The nanobody studied here covers a mostly helical surface of its target, a DUF86 domain-containing protein from Candidatus Daviesbacteria, where nonpolar side chains lie among polar and charged ones. All structures and outcomes below are model predictions, untested by experiment.

Target sequence: MALEKNLLFKLLDYLENLISQVESKEVTLNKLEEGMDFMFAVERRMQLMIETTINIAEHIVAGLNLAHPETAKDVFLVLGKEGIITQELAQKLANAAGFRNILVHDYLDVDLKIVAEASTTGLDDLRQFATCIRQFIEKQHN

Starting nanobody: DVQLQASGGGSVQAGGSLRLSCVASQNVNNFYVLGWYRQVPGSQRERVALILTDRITYAGSVEGRFTISRDNAKNSIYLQMNNLKPEDSAVYYCRAISDKDYWGQGTQVTVSS

Folding the sequences together gives this model.
Amino acid sequence: MALEKNLLFKLLDYLENLISQVESKEVTLNKLEEGMDFMFAVERRMQLMIETTINIAEHIVAGLNLAHPETAKDVFLVLGKEGIITQELAQKLANAAGFRNILVHDYLDVDLKIVAEASTTGLDDLRQFATCIRQFIEKQHN
Amino acid sequence: DVQLQASGGGSVQAGGSLRLSCVASQNVNNFYVLGWYRQVPGSQRERVALILTDRITYAGSVEGRFTISRDNAKNSIYLQMNNLKPEDSAVYYCRAISDKDYWGQGTQVTVSS
């Protein structure tokens, strides 16, 4: 099975666009506290960014016929083991994927300071992933 | 399941220092969020310090006096508390977040005038 390069580039473009949108919102704790609509929009984009990142990683695992892990968060550890991303970045992304489960299950008690930090400084790991994966795909000549 | 064990609390005079420790049953590098919170009876727990991935943030009331850190080899996070004030008296709780939200049992800090 080969990499679906056209699909992967579309997913990367989508991910990078989501990251840019969240950055442009200049998220602060104050803004999250003042409006439920703003808070839901930020949380939904966070979920979409993490889900898109997982989706990209899963397509790479499938396209390279690598071992398919049991959980979505472990897909990044497979990429780290294969040297496609660093093991350090793989662990950070696996942690971010785990955190998504709390956003889904603990909707009403979400700590907004954590949401604010995840939607600002937490974006760096996602951007690094997108850069690494784009470079990896460009080196693959199918 | 993850277990968090907090220690290092005690009584100290104003201006003094304490170092809190929290030992996790797993490598602390496996958590998205690590942090310290504190609670005075009758109040909600309040954030003191967080590590989210590589970024550290503090509550304004402790910035410049408290330092959060971690030691991956010892599966631990720490809170160094300097220039303590009576209003810092509280039960301090460590927190770790992965796919679940974990809390330590708390350690009492009492600062006398």

Numbering runs sequentially along each chain, without an antibody scheme. The nanobody's binding loops, CDR1, CDR2 and CDR3, face a stretch from target Gln91 to Asp125. Mutations are always in the nanobody, and the residues they contact belong to the target. Each round modifies the parent sequence, the best design so far, and only improvements are carried forward.

## Round 1

Problem. In CDR1, the Asn29 backbone hydrogen-bonds to target Asn95. In CDR2, Arg55 forms a salt bridge with target Glu117 and rests against Thr121. Would Asn29→Gln with Arg55→Tyr be considered an affinity-maturing change?

Solution. No, it sharply erodes predicted affinity. Gln29 keeps the backbone bond, while Tyr55 retains Thr121 but loses Glu117. Nanobody Leu50 and Thr57 gain contacts with target Ile114 and Lys113, respectively. The bulky tyrosine may suit this polar spot poorly, though either mutation could be responsible.

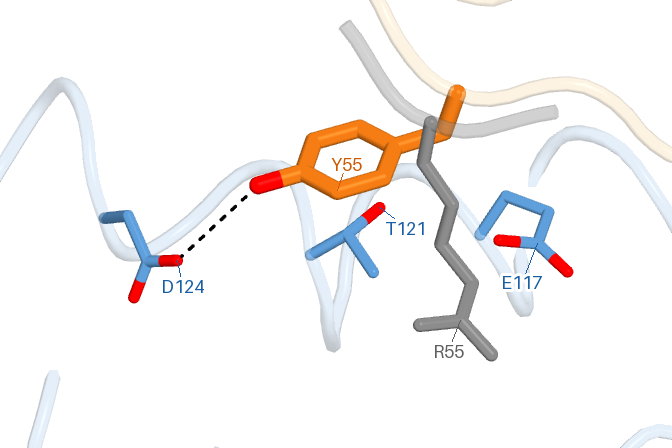
Arg55→Tyr near target Glu117, Thr121 and Asp124, with the old side chain gray, the new one orange and target residues blue. In every panel, a dashed line is a polar contact in that particular model; the discussion ignores those that don't recur across predictions.

## Round 2

Problem. In CDR3, Arg95 grazes target Asp111 and Ile114, and Ser98 grazes target Gly98, Phe99 and Ile102. What do Arg95→Phe and Ser98→Glu do to affinity?

Solution. They lower predicted affinity greatly, and no reliable binding arrangement emerges. Such light contacts explain little, but removing a positive charge near Asp111 and adding a negative one beside nonpolar residues could both be costly.

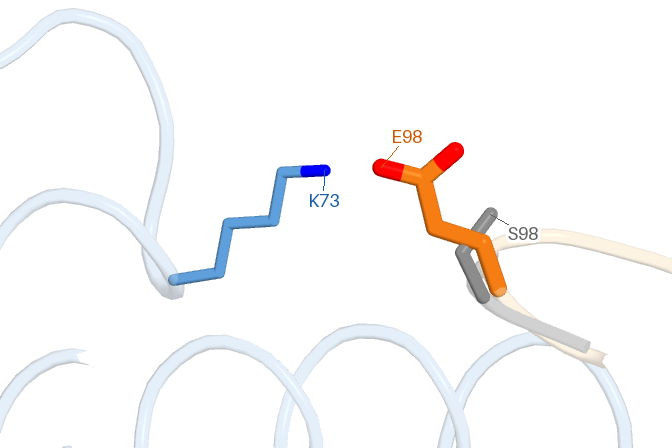
Ser98→Glu, overlaid on the parent's pose, with target Lys73.

## Round 3

Problem. Asn30 in CDR1 brushes target Gln91 and Asn95, while Lys100 in CDR3 brushes target Ile102. Do Asn30→His and Lys100→Tyr reduce binding?

Solution. Yes, predicted binding falls steeply, and the nanobody's placement becomes uncertain. Both mutations put rings at the interface margin, possibly disturbing the loops, but the contacts offer no clear cause.

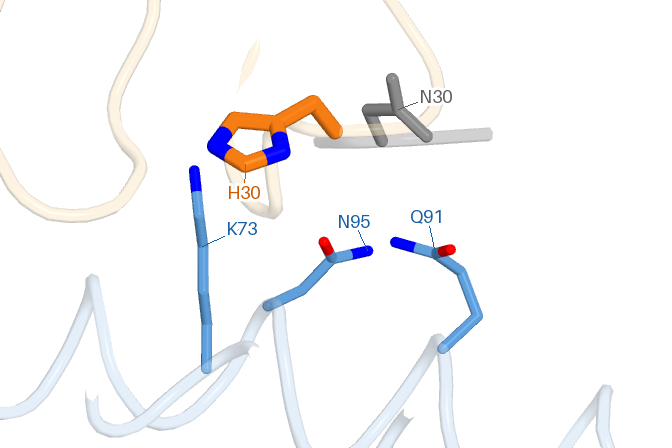
Asn30→His with target Lys73, Gln91 and Asn95.

## Round 4

Problem. Asn29 bonds through its backbone to target Asn95, and Asn30 lightly touches Gln91 and Asn95. Would Asn29→Ser with Asn30→Asp mature affinity?

Solution. No, it erodes predicted affinity. Ser29 keeps the backbone bond and Asp30 the same faint contacts, so the interface does not explain the loss. These side chains may help shape CDR1.

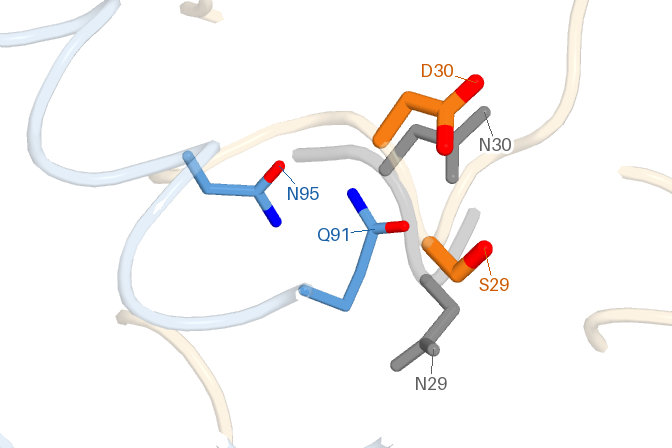
Asn29→Ser and Asn30→Asp beside target Gln91 and Asn95.

## Round 5

Problem. Tyr32 in CDR1 nestles against target Asn95, Ala96, Phe99 and Ala118, while Arg55 contacts Glu117 and Thr121. What do Tyr32→Arg and Arg55→Gly do to affinity?

Solution. They lower it markedly in the prediction, leaving no dependable pose. Arginine probably fits the largely nonpolar patch badly, and glycine has no side chain to reach Thr121.

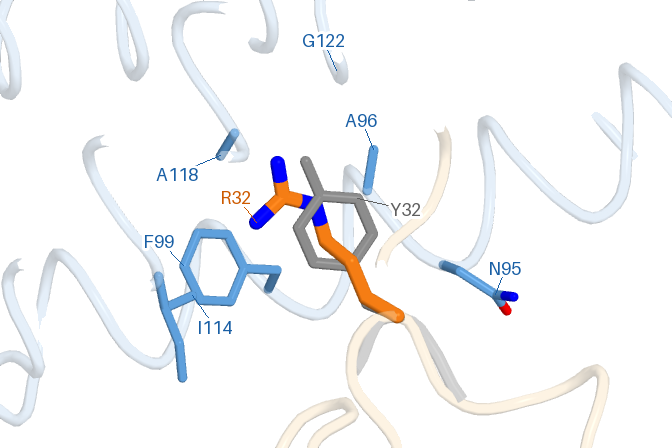
Tyr32→Arg, overlaid on the parent's pose, among target Asn95, Ala96, Phe99 and Ala118.

## Round 6

Problem. Val33 in CDR1 leans on target Ile114, and Leu52 in CDR2 lies against target Glu117 and Ala118. Do Val33→Pro and Leu52→Ala reduce binding?

Solution. Yes, modelled binding drops heavily, and the complex is poorly defined. Proline removes a backbone hydrogen-bond donor and may distort the loop, while alanine may be too short to cover the helix.

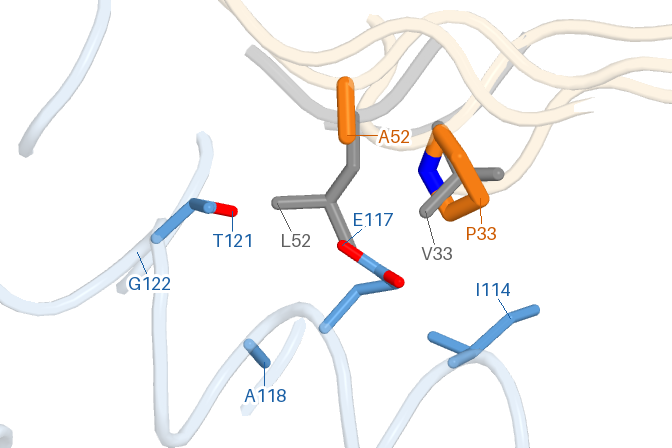
Leu52→Ala and Val33→Pro, overlaid on the parent's pose, near target Ile114, Glu117 and Ala118.

## Round 7

Problem. Tyr32 covers the patch around target Phe99, and Val33 meets target Ile114. Would the conservative pair Tyr32→Phe and Val33→Leu mature affinity?

Solution. No, predicted affinity erodes severely, with no trustworthy docking. One mutation removes a hydroxyl and the other lengthens a branched side chain, suggesting that shape matters here as well as hydrophobicity.

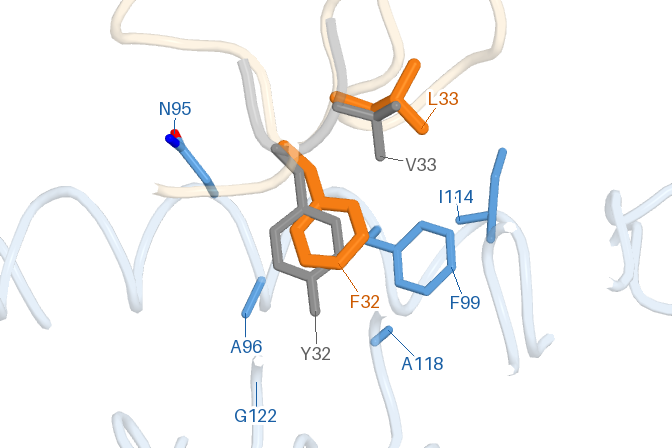
Tyr32→Phe and Val33→Leu facing target Asn95, Phe99, Ile114 and Ala118.

## Round 8

Problem. Tyr32 sits against target Asn95, Ala96, Phe99 and Ala118, and Asp54 in CDR2 forms a salt bridge with target Lys92. What do Tyr32→Phe and Asp54→Tyr do to affinity?

Solution. They lower predicted affinity greatly, and the binding mode is unresolved. The missing hydroxyl at 32 or a large ring in the CDR2 turn could be responsible. Phe32 has yet to appear alone.

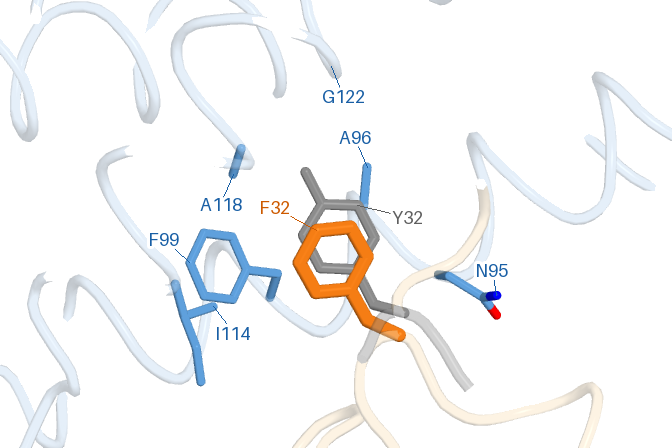
Tyr32→Phe among target Asn95, Ala96, Phe99 and Ala118.

## Round 9

Problem. In CDR3, Arg95 skims target Asp111 and Ile114, while Asp99 presses against target Gly98. Do Arg95→Lys and Asp99→Gly reduce binding?

Solution. Yes, computed binding is much weaker, with no convincing placement. Lysine keeps the charge but lacks arginine's broad hydrogen-bonding tip, and glycine may loosen the loop while giving up the Gly98 contact.

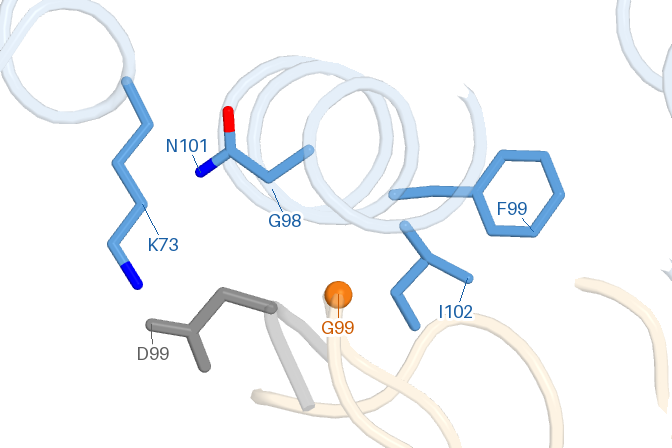
Asp99→Gly, overlaid on the parent's pose, near target Gly98, Asn101 and Ile102.

## Round 10

Problem. In CDR2, Thr53 just reaches target Asp125, while Arg55 pairs with Glu117 and rests on Thr121. Would Thr53→Asn with Arg55→His mature affinity?

Solution. Yes, it matures predicted affinity, and both mutations enter the parent sequence. Asn53 lies against target Lys92 and hydrogen-bonds to Asp125. His55 keeps Thr121 and replaces the salt bridge with a hydrogen bond to Glu117. The added polar contact plausibly helps, though neither mutation is isolated. Arginine's salt bridge appears dispensable, so its loss alone need not explain rounds 1 and 5.

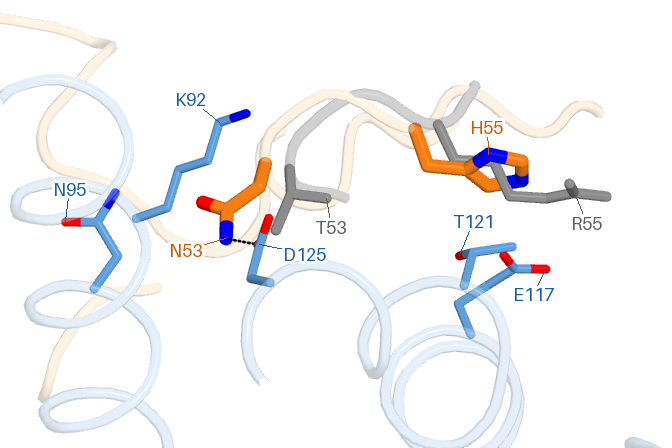
Arg55→His and Thr53→Asn with target Lys92, Glu117, Thr121 and Asp125.

## Round 11

Problem. In the new parent, Asn30 hydrogen-bonds to target Gln91, and Asn53 contacts Lys92 and bonds to Asp125. What do Asn30→Ser and Asn53→Asp do to affinity?

Solution. They lower predicted affinity sharply, and the pose becomes unreliable. Aspartate cannot normally donate a side-chain hydrogen bond and would probably repel Asp125. Serine may fall short of Gln91.

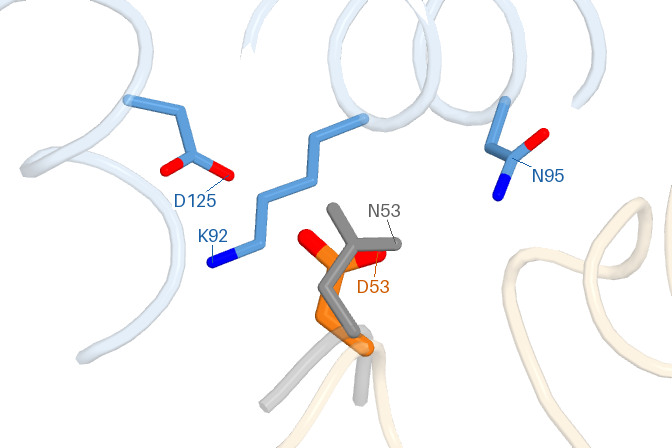
Asn53→Asp near target Lys92, Asn95 and Asp125.

## Round 12

Problem. In CDR1, the Phe31 backbone hydrogen-bonds to target Asn95, and Tyr32 occupies the patch around Phe99. Do Phe31→Ile and Tyr32→Lys reduce binding?

Solution. Yes, expected binding is far weaker, and no clear complex forms in the model. Lysine, like arginine, likely brings an unwelcome charge to this patch. Isoleucine could also shift the backbone that meets Asn95.

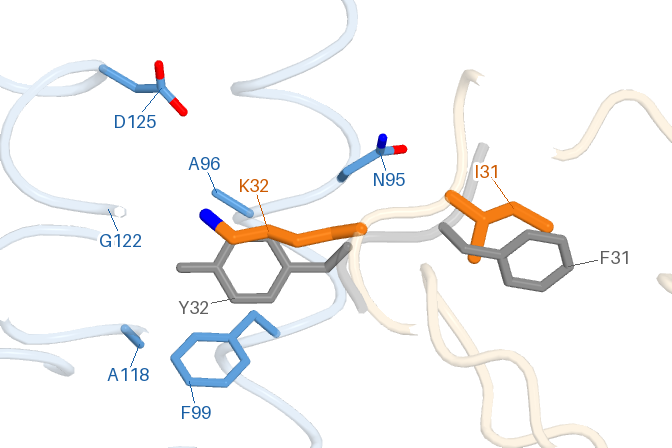
Tyr32→Lys and Phe31→Ile beside target Asn95, Ala96, Phe99 and Ala118.

## Round 13

Problem. Phe31 again offers its backbone to target Asn95, while Tyr32 contacts Asn95, Ala96, Phe99 and Ala118. Would Phe31→Trp with Tyr32→His mature affinity?

Solution. No, predicted affinity erodes badly, and the nanobody's position is doubtful. Aromatic character alone seems insufficient: histidine is smaller and more polar than tyrosine, and tryptophan may crowd the loop.

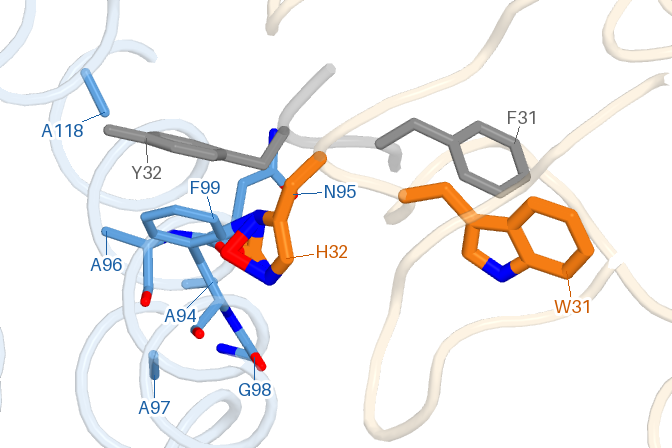
Tyr32→His and Phe31→Trp near target Asn95, Ala96, Phe99 and Ala118.

## Round 14

Problem. Val33 touches target Ile114, and Asp99 touches target Gly98. What do Val33→Trp and Asp99→Glu do to affinity?

Solution. They lower modelled affinity substantially, leaving the docking unsettled. Both side chains grow where the parent already meets the target, so crowding is plausible. With the earlier proline, leucine and glycine variants, this hints at a close fit at both positions.

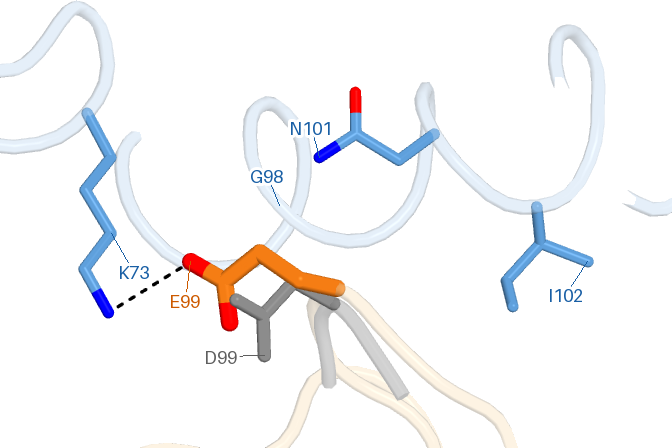
Asp99→Glu near target Lys73, Gly98, Asn101 and Ile102.

## Round 15

Problem. Leu52 lies against target Glu117 and Ala118, and Asp54 forms a salt bridge with Lys92. Do Leu52→Val and Asp54→Gly reduce binding?

Solution. No, they increase predicted binding, and both join the parent sequence. Val52 keeps only Glu117, and Gly54 has no lasting target contact, but neighboring Asn53 gains a hydrogen bond to the backbone of target Lys92. A compact valine and a flexible glycine may let the turn settle better, outweighing the lost salt bridge. Their separate shares are unknown.

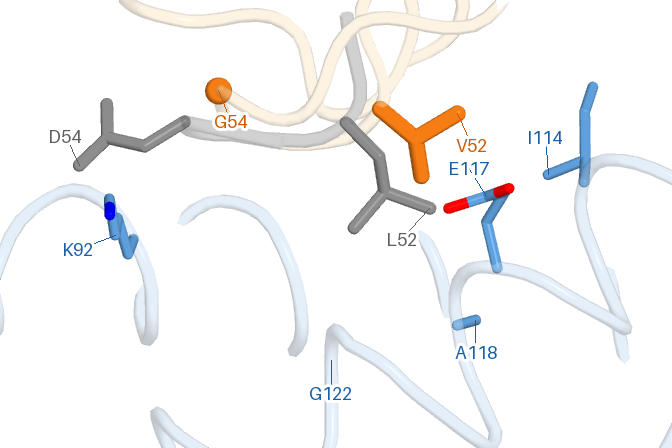
Leu52→Val and Asp54→Gly with target Lys92, Glu117 and Ala118.

## Round 16

Problem. Tyr32 spans target Asn95, Ala96, Phe99 and Ala118, and Val52 rests on Glu117. Would Tyr32→Ala with Val52→Gln mature affinity?

Solution. No, it erodes predicted affinity drastically, without a credible pose. Removing the ring probably leaves the nonpolar patch uncovered, and the longer, polar glutamine may fit less neatly than valine.

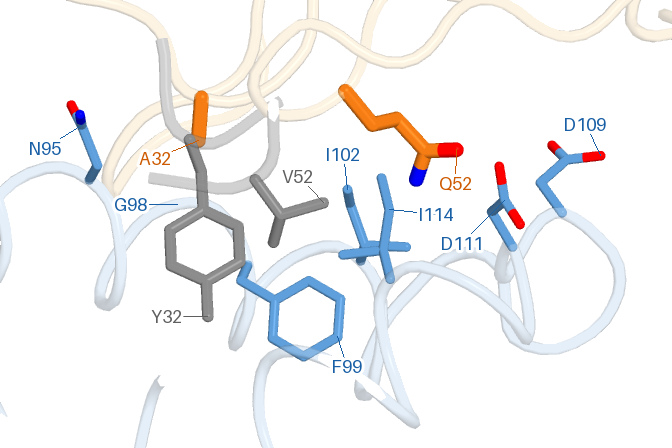
Tyr32→Ala and Val52→Gln, shown with target Asn95, Phe99, Ile102 and Ile114.

## Round 17

Problem. Phe31 now only grazes target Asn95, and Val52 contacts Glu117. What do Phe31→Val and Val52→Phe do to affinity?

Solution. They lower predicted affinity greatly. Val31 still grazes Asn95, and Phe52 spreads across target Ile114, Glu117 and Ala118, but nanobody Asp99 loses target Gly98. The ring may wedge the partners apart, or Phe31 may be needed to support CDR1. Broader contact at one position does not guarantee a better design.

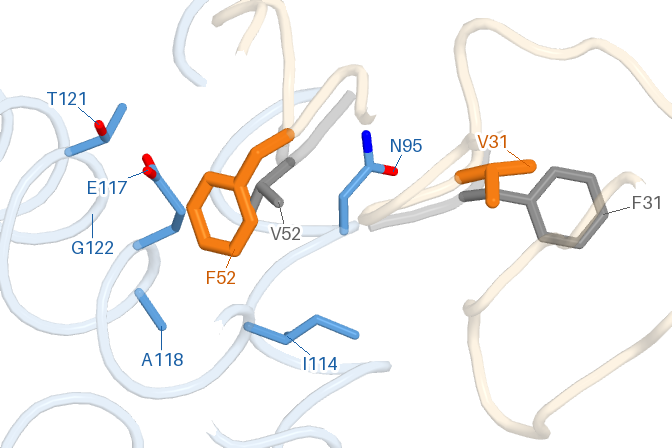
Val52→Phe and Phe31→Val near target Asn95, Ile114, Glu117 and Ala118.

## Round 18

Problem. Tyr32 fills the patch around target Phe99. Asn53 lies against target Lys92 and hydrogen-bonds to its backbone and to Asn95. Do Tyr32→Phe and Asn53→Ser reduce binding?

Solution. Yes, they reduce predicted binding, so the parent stays. Phe32 keeps tyrosine's packing partners, and nanobody Leu50 picks up target Lys113. Ser53 bonds to Asp125 but gives up Lys92 and Asn95. Serine's shorter reach is a plausible cause, although Phe32 accompanies a loss every time it appears.

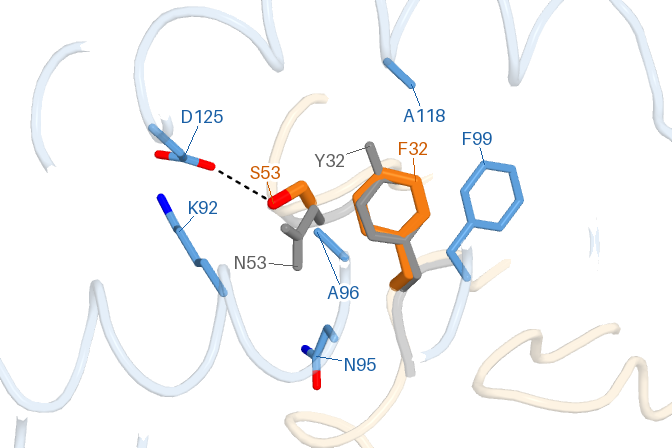
Tyr32→Phe and Asn53→Ser with target Lys92, Asn95, Phe99 and Asp125.

## What the target wants

The best design is the one from round 15, carrying Leu52→Val, Thr53→Asn, Asp54→Gly and Arg55→His. It has a confidently modelled interface and is predicted to bind far better than the start.

Final nanobody: DVQLQASGGGSVQAGGSLRLSCVASQNVNNFYVLGWYRQVPGSQRERVALIVNGHITYAGSVEGRFTISRDNAKNSIYLQMNNLKPEDSAVYYCRAISDKDYWGQGTQVTVSS

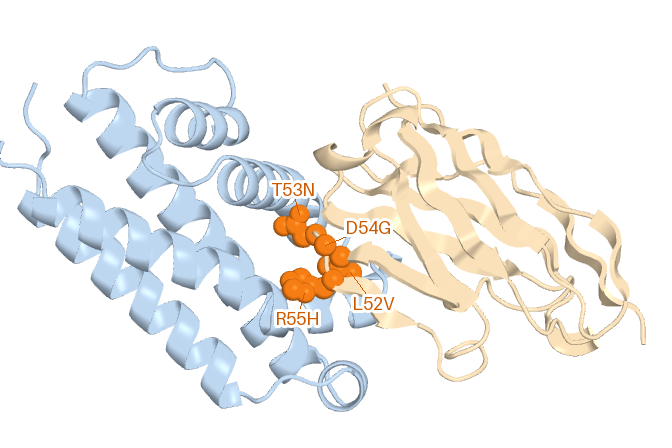
The whole final complex, with the target pale blue, the nanobody pale orange and side chains that differ from the start as orange spheres.

The predictions favor preserving CDR1 and CDR3. Nanobody Tyr32 covers target Asn95, Ala96, Phe99 and Ala118, and Val33 fits against Ile114. The Asn29 backbone and Asn30 hydrogen-bond to target Asn95 and Gln91, respectively. Nanobody Ile97 meets target Phe99 and Ile102, and Asp99 meets Gly98. In the framework, Tyr37 hydrogen-bonds to target Asp111 and Arg47 forms a salt bridge with it, though these two and Ile97 are never varied.

In CDR2, the predictions favor a compact branched residue at 52 against target Glu117, a neutral amide at 53 linking Lys92 and Asn95, glycine at 54 and histidine at 55 against Thr121. Neither starting CDR2 salt bridge appears necessary. They disfavor charge or loss of the tyrosine at 32, extra bulk at 33 and 99, a negative charge at 53, and large rings at 52, 54 and 55. Because every mutation comes paired with another, these single-position preferences remain inferences.